Client: My target is an anti-sigma factor antagonist from Nitrospirales: MLAVREHSQHNTKILDLSGCFDANSKLGLEVAILGAKEMGCQHIILNFSDISWIDSLGLGQLFLWYHKMRPHHVHLSIVSPQPTVKDLLESTHLSEIVPIYQSENEALEAHLQSPSS

The starting antibody Fv is: VH: EVQLQESGPSLVKPSQTLSLTCSVTGDSITSDDFSWIRKFPGNKLEYMGYINFIGRAHYHPSLKSRISITRDTSKNQYYLQLNSVTTEDTATYYCASGDSAVWGAGTTVTVSS VL: DIVLTQSPATLSVTPGDSVSLSCRASQSVKKLLHWYQQKSHESPRLLIKYADELDSGIPSRFSGSGSGTDFTLSINSVETEDFGMYFCQQIRYTPFTFGGGTKLEIK

Modelled complex:
């Protein structure tokens, strides 16, 4: 099961995820992402350091949330994926639409340097 | 609902290649990851590796030089090859779903002259 | 590789006893640890997910606890069908290693 813990820094919500990112992850992730949007966050960081495994349904949810958040100018990024998970995210081209960083600080710095939309 | 069944030889000679098949029913092998796990005499379990839903395999480092995990999506099967076997490869071999919630019945392979 | 050390190696009990089985990890796996039961001539069966979540259909006499490096599987009032092997598995980092097992046997 995907565990989601939240913390915030300025207009960025950081979601600490853990476990398997699969069909059972859908509702917990949805609540957290929509909650961040409703609070007016412009950036959501998905911390993948404790995600050990992703299936096709889990991956589909990441593509779905990218597309759902784009019209609201809410940016998603992924930090600290394990090597096997990072390889999957790159091979499926998710990394081309959701940036991957090594750390939360790198993601925060990249977002702060982005122009206002 | 998802069911896994191993098949292959029960006896393999040292230095040969062990080849096993896992037949998957009730789900597509393109929707999940699938693994090979073995249990040695003495009840020690070893996670050998897995093939992910896009068909890329990941292996235990100690086996990486002689293991191959592949699949055939048209048959909904995935495969284990273990090269250059020794008597220390004698074990019961299991296929399992990616979350290890579903296991096959297991197939015992003896490596002996 | 993360090493999981299970203790005791063998636990001899009478039906009705309550028992605890230990699993210790060589580094933190947080709550990313599963427990399995394997009876003679059967495949392993998932009992506990994520250290403390009972899998569907598992009797409530089974419970799990722990986080980080120290984990416990507890069986309240052991029944005759509970005898067999018990394994822990960490799922934080590949390879997803198993413990050496604890044999639960009748006294």
């Amino acid at each position: 099961m995907l565990a989601v813990r939240e913390h915030s820094q300025h207009n960025t919500k950081i979601l600490d995820l853990s476990g398997c990112f699969d069909a059972n992850s859908k509702l917990g992730l949805e609540v957290a992402i929509l909650g961040a949007k409703e609070m007016g966050c412009q950036h959501i960081i998905l911390n993948f350091s404790d995600i050990s495994w992703i299936d096709s349904l889990g991956l589909g949810q990441l593509f779905l949330w990218y597309h759902k958040m784009r019209p609201h100018h809410v940016h998603l990024s992924i930090v600290s994926p394990q090597p096997t998970v990072k390889d999957l995210l790159e091979s499926t081209h998710l990394s081309e639409i959701v940036p991957i960083y090594q750390s939360e600080n790198e993601a925060l710095e990249a977002h702060l340097q982005s122009p206002s939309s | 609902e998802v069911q896994l069944q191993e098949s292959g030889p029960s006896l393999v000679k040292p230095s040969q290649t062990l080849s096993l098949t896992c037949s998957v029913t009730g789900d597509s092998i393109t929707s999940d990851d699938f693994s090979w796990i073995r249990k040695f005499p003495g009840n020690k379990l070893e996670y050998m590796g897995y093939i992910n839903f896009i068909g890329r395999a990941h292996y235990h480092p100690s086996l990486k030089s002689r293991i191959s995990i592949t699949r055939d999506t048209s048959k909904n099967q995935y495969y284990l090859q273990l090269n250059s076997v020794t008597t220390e490869d004698t074990a019961t071999y299991y296929c399992a779903s990616g979350d290890s919630a579903v296991w096959g019945a297991g197939t015992t392979v003896t490596v002996s002259s | 590789d993360i090493v999981l050390t299970q203790s005791p190696a063998t636990l001899s009990v009478t039906p009705g006893d309550s028992v605890s089985l230990s699993c210790r990890a060589s580094q933190s796996v947080k709550k990313l640890l599963h427990w399995y039961q394997q009876k003679s001539h059967e495949s392993p069966r998932l009992l506990i997910k994520y250290a403390d979540e009972l899998d569907s259909g598992i009797p409530s006499r089974f419970s799990g606890s722990g986080s980080g490096t120290d984990f416990t599987l507890s069986i309240n009032s052991v029944e005759t069908e509970d005898f067999g092997m018990y394994f822990c598995q960490q799922i934080r980092y590949t390879p997803f290693t198993f413990g050496g097992g604890t044999k639960l046997e009748i006294k």

Where do they meet?

Consultant: The heavy chain covers target W53 through L59 and the helix carrying T84, D87 and L88. The light chain reaches loop residues M1, G19, C20, D50, S52 and Q82. Numbering is sequential along each chain, without an antibody numbering scheme. All structures and binding effects here are computed and would need experiments to confirm them.

Client: What happens with heavy-chain D32G and D99T plus light-chain Y50L?

Consultant: Predicted affinity is lower. Both aspartates originally lie against target W53, while the tyrosine hydrogen-bonds to the backbone of target M1 and C20. The mutant has no reliable pose, so no single change can be blamed.

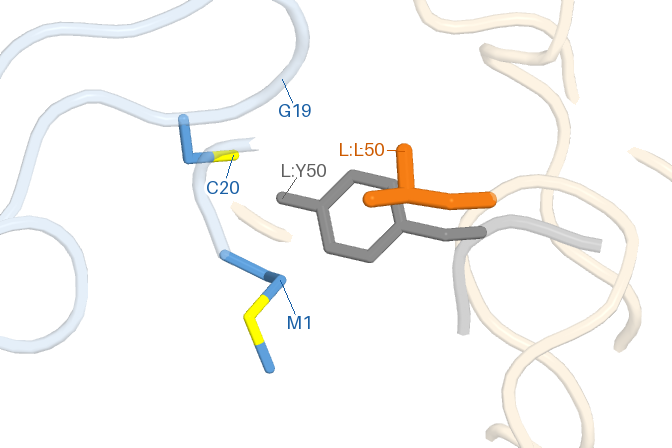
Light-chain Y50L near target M1, G19 and C20, with the old side chain gray, the new one orange and target residues blue. In every panel, a dashed line is a polar contact in that particular model; only those that persist from model to model count as bonds in the text.

Client: And light-chain Y93T alone?

Consultant: It is expected to be a weaker binder. The CDR-L3 tyrosine rests against target Q82, and threonine may be too short to replace it, though the mutant's placement is uncertain.

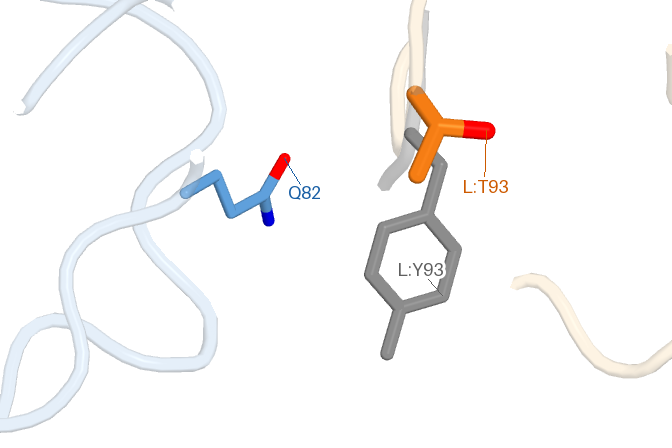
Light-chain Y93T beside target Q82.

Client: What about light-chain E53D with R92K?

Consultant: This pair also has lower predicted affinity. The glutamate only grazes target M1, whereas the arginine forms a salt bridge with target D50 and a backbone hydrogen bond to Q82. Both changes preserve charge, yet no dependable pose emerges to explain the result.

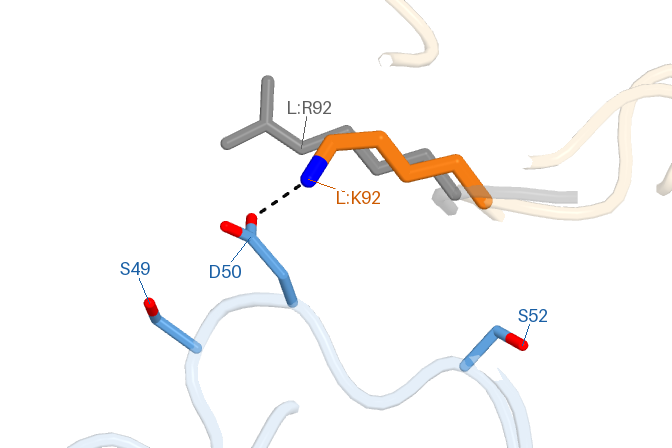
Light-chain R92K near target S49, D50 and S52.

Client: How do heavy-chain S31R and D99S fare with light-chain F96H?

Consultant: Predicted affinity is higher, making this mutant the incumbent. Light-chain H96 adds a hydrogen bond to target S52 and contact with W53, both absent with phenylalanine. Heavy-chain R31 keeps the backbone bond to target S56, while heavy-chain S99, D32 and D33 loosen their contact with W53. Shedding negative charge near target D55 may help, but the contributions cannot be separated.

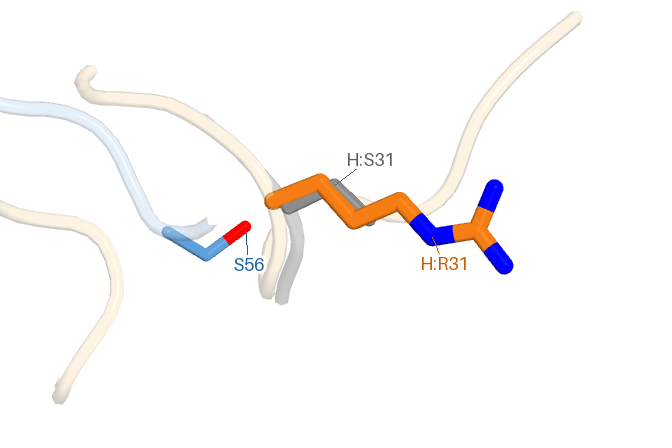
Heavy-chain S31R beside target S56.

Client: Suppose we add heavy-chain R56T and light-chain Y50L.

Consultant: Expect a weaker binder than the incumbent. Threonine gives up the arginine's salt bridge to target D87 and hydrogen bond to S91. Leucine still touches target M1 but has no hydroxyl for the tyrosine's bonds to the target backbone. Either loss could be responsible.

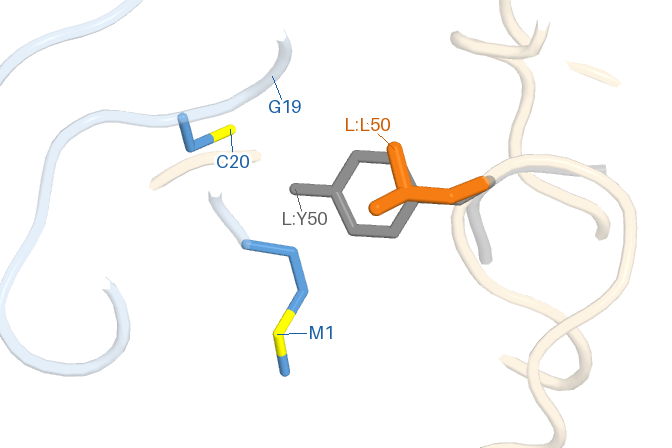
Light-chain Y50L near target M1, G19 and C20.

Client: What of heavy-chain G98S with light-chain Y93W?

Consultant: Predicted affinity comes out lower. Serine makes fuller contact with target W53 than glycine does, and tryptophan keeps the contact with target Q82. However, light-chain Y50 loses touch with target G19 and its bond to C20, which may outweigh the gains.

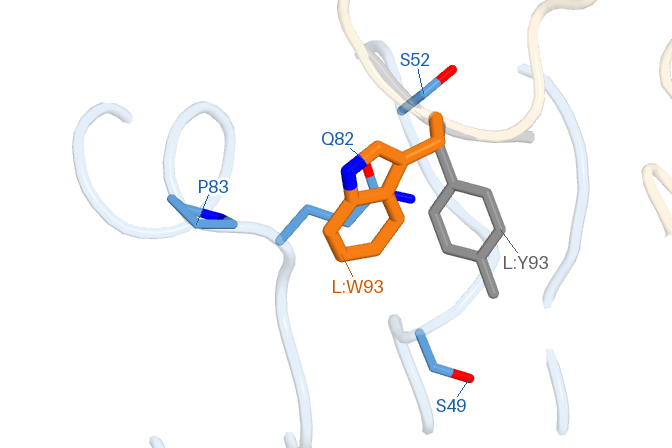
Light-chain Y93W among target S49, S52, Q82 and P83.

Client: And heavy-chain G98V by itself?

Consultant: That mutant is expected to bind more weakly. Like glycine, valine merely brushes target W53. Meanwhile heavy-chain R31 loses its bond to target S56 and heavy-chain F53 leaves target I54, suggesting that this CDR-H3 change disturbs the neighboring loops.

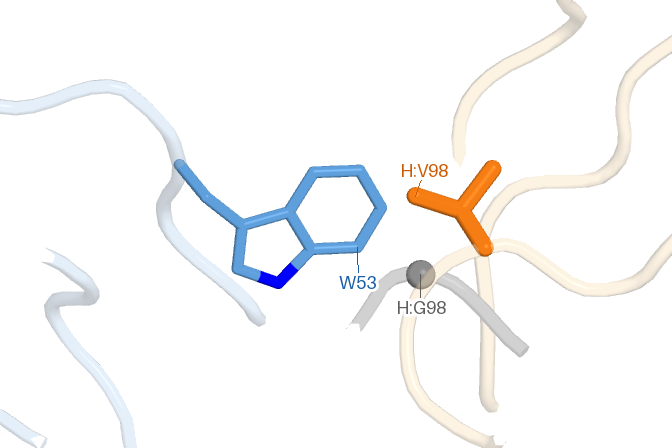
Heavy-chain G98V beside target W53.

Client: How about heavy-chain T30S and G98S with light-chain Y50N?

Consultant: Predicted affinity is much lower. Heavy-chain position 30 stays marginal to target S56, and S98 again meets target W53. The clearest loss is at light-chain position 50, where asparagine, although polar, seems too short to reproduce the tyrosine's hydrogen bonds and ring contact. That is a likely cause, though it is not isolated.

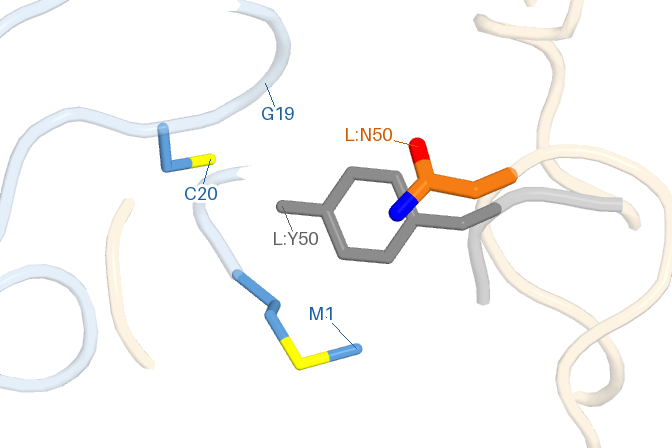
Light-chain Y50N near target M1, G19 and C20.

Client: What do light-chain R92K and Y93L do together?

Consultant: They give what should be a weaker binder. Both residues keep their contacts with target Q82, but lysine misses the salt bridge to target D50 despite its charge. Light-chain H96 also lets go of target S52.

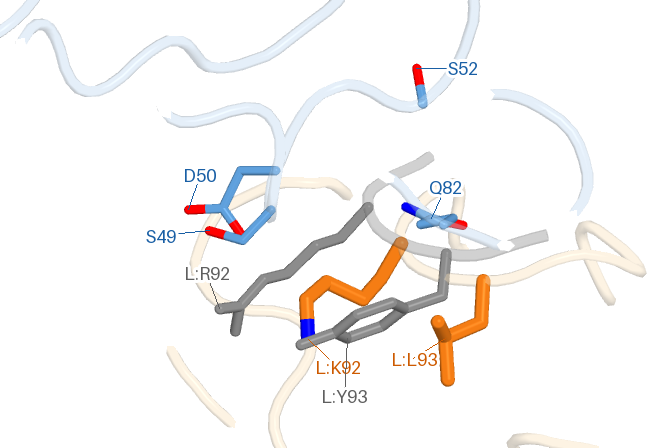
Light-chain R92K and Y93L near target S49, D50, S52 and Q82.

Client: What about heavy-chain G98F?

Consultant: Predicted affinity is lower than the incumbent's. The ring does settle against target W53, but, as with valine, heavy-chain R31 loses target S56 and heavy-chain F53 loses target I54. The added contact apparently fails to repay that disruption.

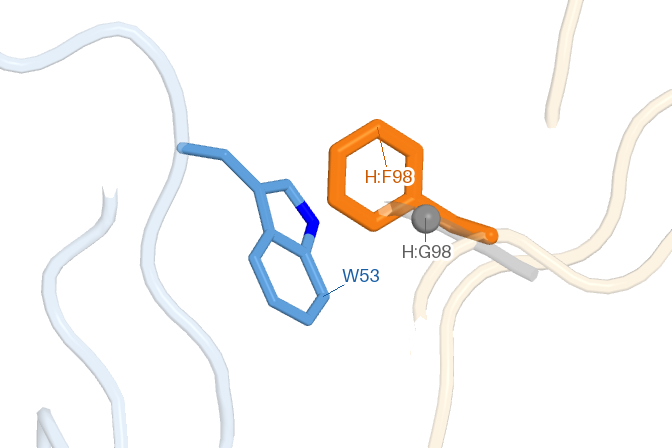
Heavy-chain G98F beside target W53.

Client: And light-chain T94F?

Consultant: This one is expected to be a stronger binder and becomes the incumbent. Threonine only skims target S52, Q82 and T84, while phenylalanine sits against T84. Heavy-chain Y50 joins it there, and heavy-chain H58 reaches target D87. Better coverage of this helix probably compensates for light-chain H96 losing target S52.

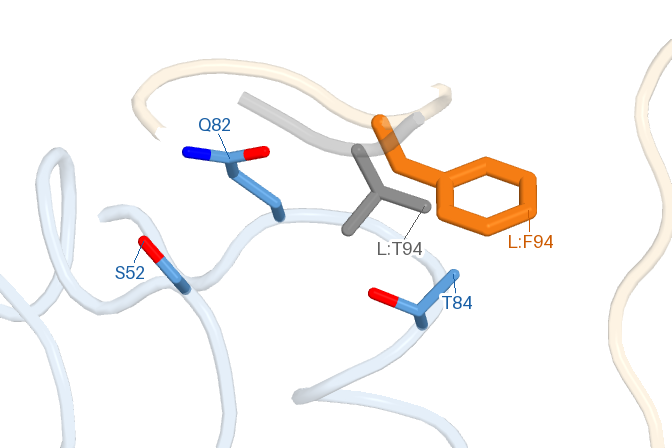
Light-chain T94F near target S52, Q82 and T84.

Client: How does light-chain I91L compare?

Consultant: Its predicted affinity is far lower. The backbone bond to target S52 survives, but leucine loses the contact isoleucine has with target W53. The two side chains are the same size, so the position of the branch appears to matter against this tryptophan.

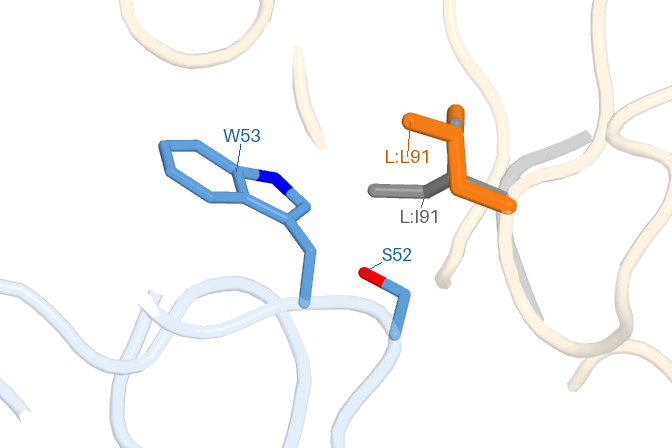
Light-chain I91L beside target S52 and W53.

Client: What about heavy-chain R56K?

Consultant: Predicted affinity is essentially unchanged, and the incumbent stays. Lysine preserves the salt bridge to target D87 and the hydrogen bond to S91, so either long, positive side chain seems suitable. Heavy-chain Y50 and light-chain F94 slip off target T84 without an evident net penalty.

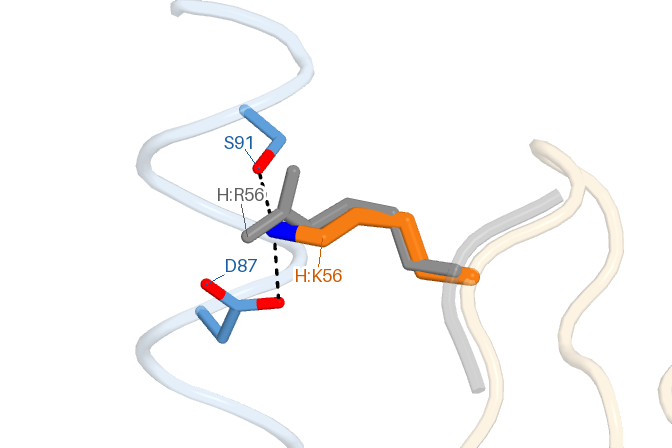
Heavy-chain R56K near target D87 and S91.

Client: And heavy-chain D33N?

Consultant: We get higher predicted affinity and a new incumbent. The CDR-H1 aspartate has only faint contact, whereas asparagine lies against target W53 and hydrogen-bonds to the backbone of I54. Its amide can donate a bond that a carboxylate cannot, and it removes negative charge near target D55, both plausible benefits. Heavy-chain R31 also gains a backbone-to-backbone bond with target S56, and light-chain H96 regains its bond to S52.

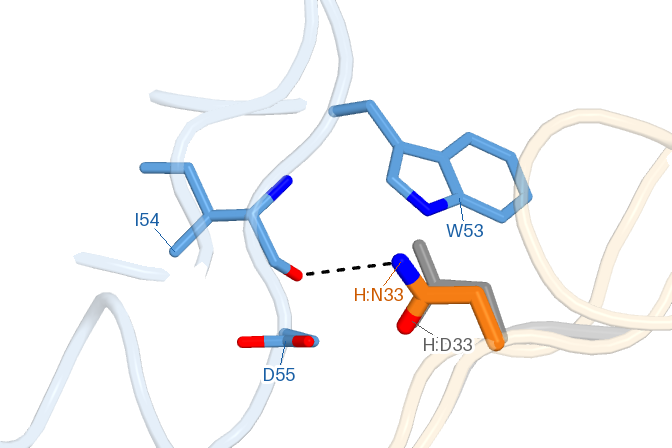
Heavy-chain D33N near target W53, I54 and D55.

Client: What happens with heavy-chain F53Y and S99D?

Consultant: The mutant is expected to be a much weaker binder. In the incumbent, the phenylalanine nestles among target I54, D55, S56, L59 and L88, and the serine grazes target C20 and W53. A hydroxyl may suit that partly hydrophobic patch poorly, and aspartate restores negative charge near target D55. Without a trustworthy pose, both explanations are conjecture.

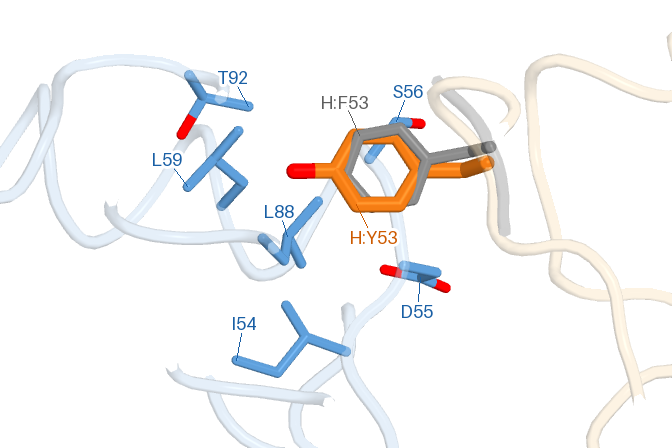
Heavy-chain F53Y, laid onto the earlier design's pose, among target I54, D55, S56, L59, L88 and T92.

Client: How about heavy-chain G98M with light-chain R92Y?

Consultant: Predicted affinity is higher, so this becomes the incumbent. Methionine makes contact with target W53 while heavy-chain R31 keeps its bonds to S56, perhaps because a flexible side chain fits more easily than valine or phenylalanine. Tyrosine trades the salt bridge with target D50 for a hydrogen bond and close contact, retaining the backbone bond to Q82. Heavy-chain S99 now bonds to target D55 and light-chain Y93 reaches P83, although heavy-chain N33 and Y50 leave W53. Neither change can take the credit alone.

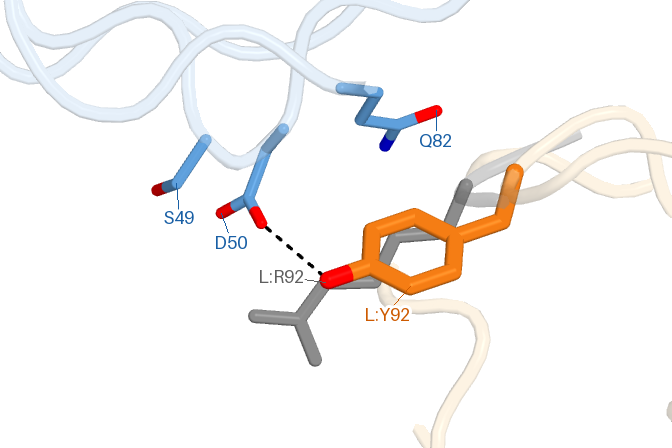
Light-chain R92Y near target S49, D50 and Q82.

Client: And heavy-chain N33E?

Consultant: Predicted affinity falls sharply. The bond to the backbone of target I54 disappears, the pose shifts, and heavy-chain R31 loses its bonds to target S56. Both aspartate and glutamate fare worse than asparagine here, suggesting that this spot beside target D55 prefers a neutral hydrogen-bond donor.

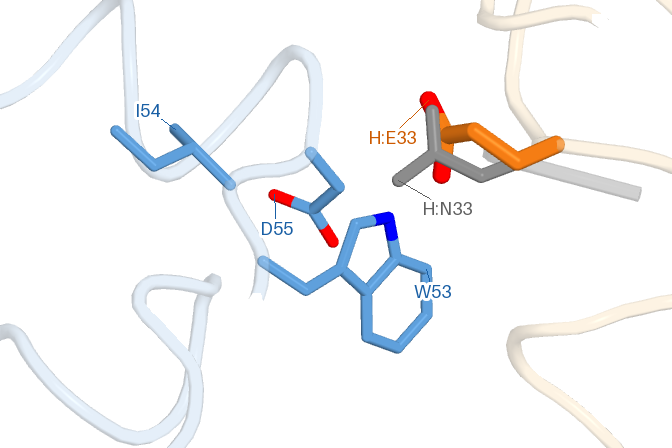
Heavy-chain N33E near target W53, I54 and D55.

Client: Which design comes out best overall?

Consultant: The incumbent, with heavy-chain S31R, D33N, G98M and D99S and light-chain R92Y, T94F and F96H. Its interface is confidently modelled, and it is expected to be a much stronger binder than the start: VH: EVQLQESGPSLVKPSQTLSLTCSVTGDSITRDNFSWIRKFPGNKLEYMGYINFIGRAHYHPSLKSRISITRDTSKNQYYLQLNSVTTEDTATYYCASMSSAVWGAGTTVTVSS VL: DIVLTQSPATLSVTPGDSVSLSCRASQSVKKLLHWYQQKSHESPRLLIKYADELDSGIPSRFSGSGSGTDFTLSINSVETEDFGMYFCQQIYYFPHTFGGGTKLEIK

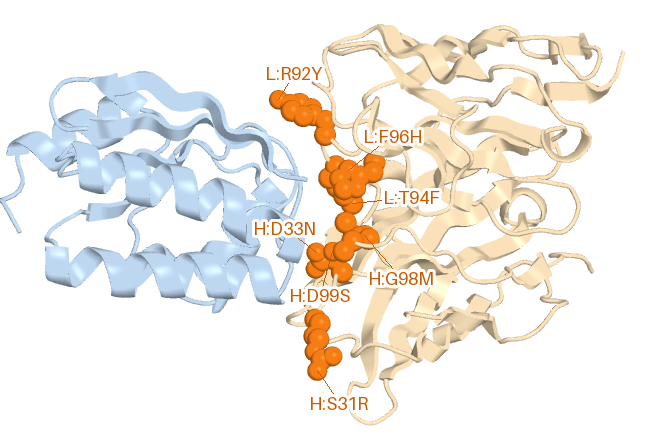
The final complex, with the target pale blue, the binder pale orange and side chains that differ from the start as orange spheres.

Client: So what does this target want from a binder?

Consultant: The predictions favor well-fitted side chains around target W53, especially light-chain I91, accompanied by light-chain H96 and heavy-chain M98. Along target I54 to S56, they favor neutral hydrogen-bonding groups at heavy-chain N33 and S99, backbone bonds from heavy-chain R31, and the nonpolar ring of heavy-chain F53, which also reaches target L59 and L88. Target D87 suits arginine or lysine at heavy-chain position 56.

On the light chain, they favor aromatics: Y50 bonding to the backbone at the target's N-terminus, Y92 at target D50, Y93 at Q82 and F94 at T84. Support for residues tested only in combination is less direct.

They disfavor acidic residues at heavy-chain position 33, valine or phenylalanine at heavy-chain position 98, leucine at light-chain position 91, and shorter replacements for light-chain Y50 or Y93. An added contact seems most useful when the neighboring loops keep their hold on target I54 and S56.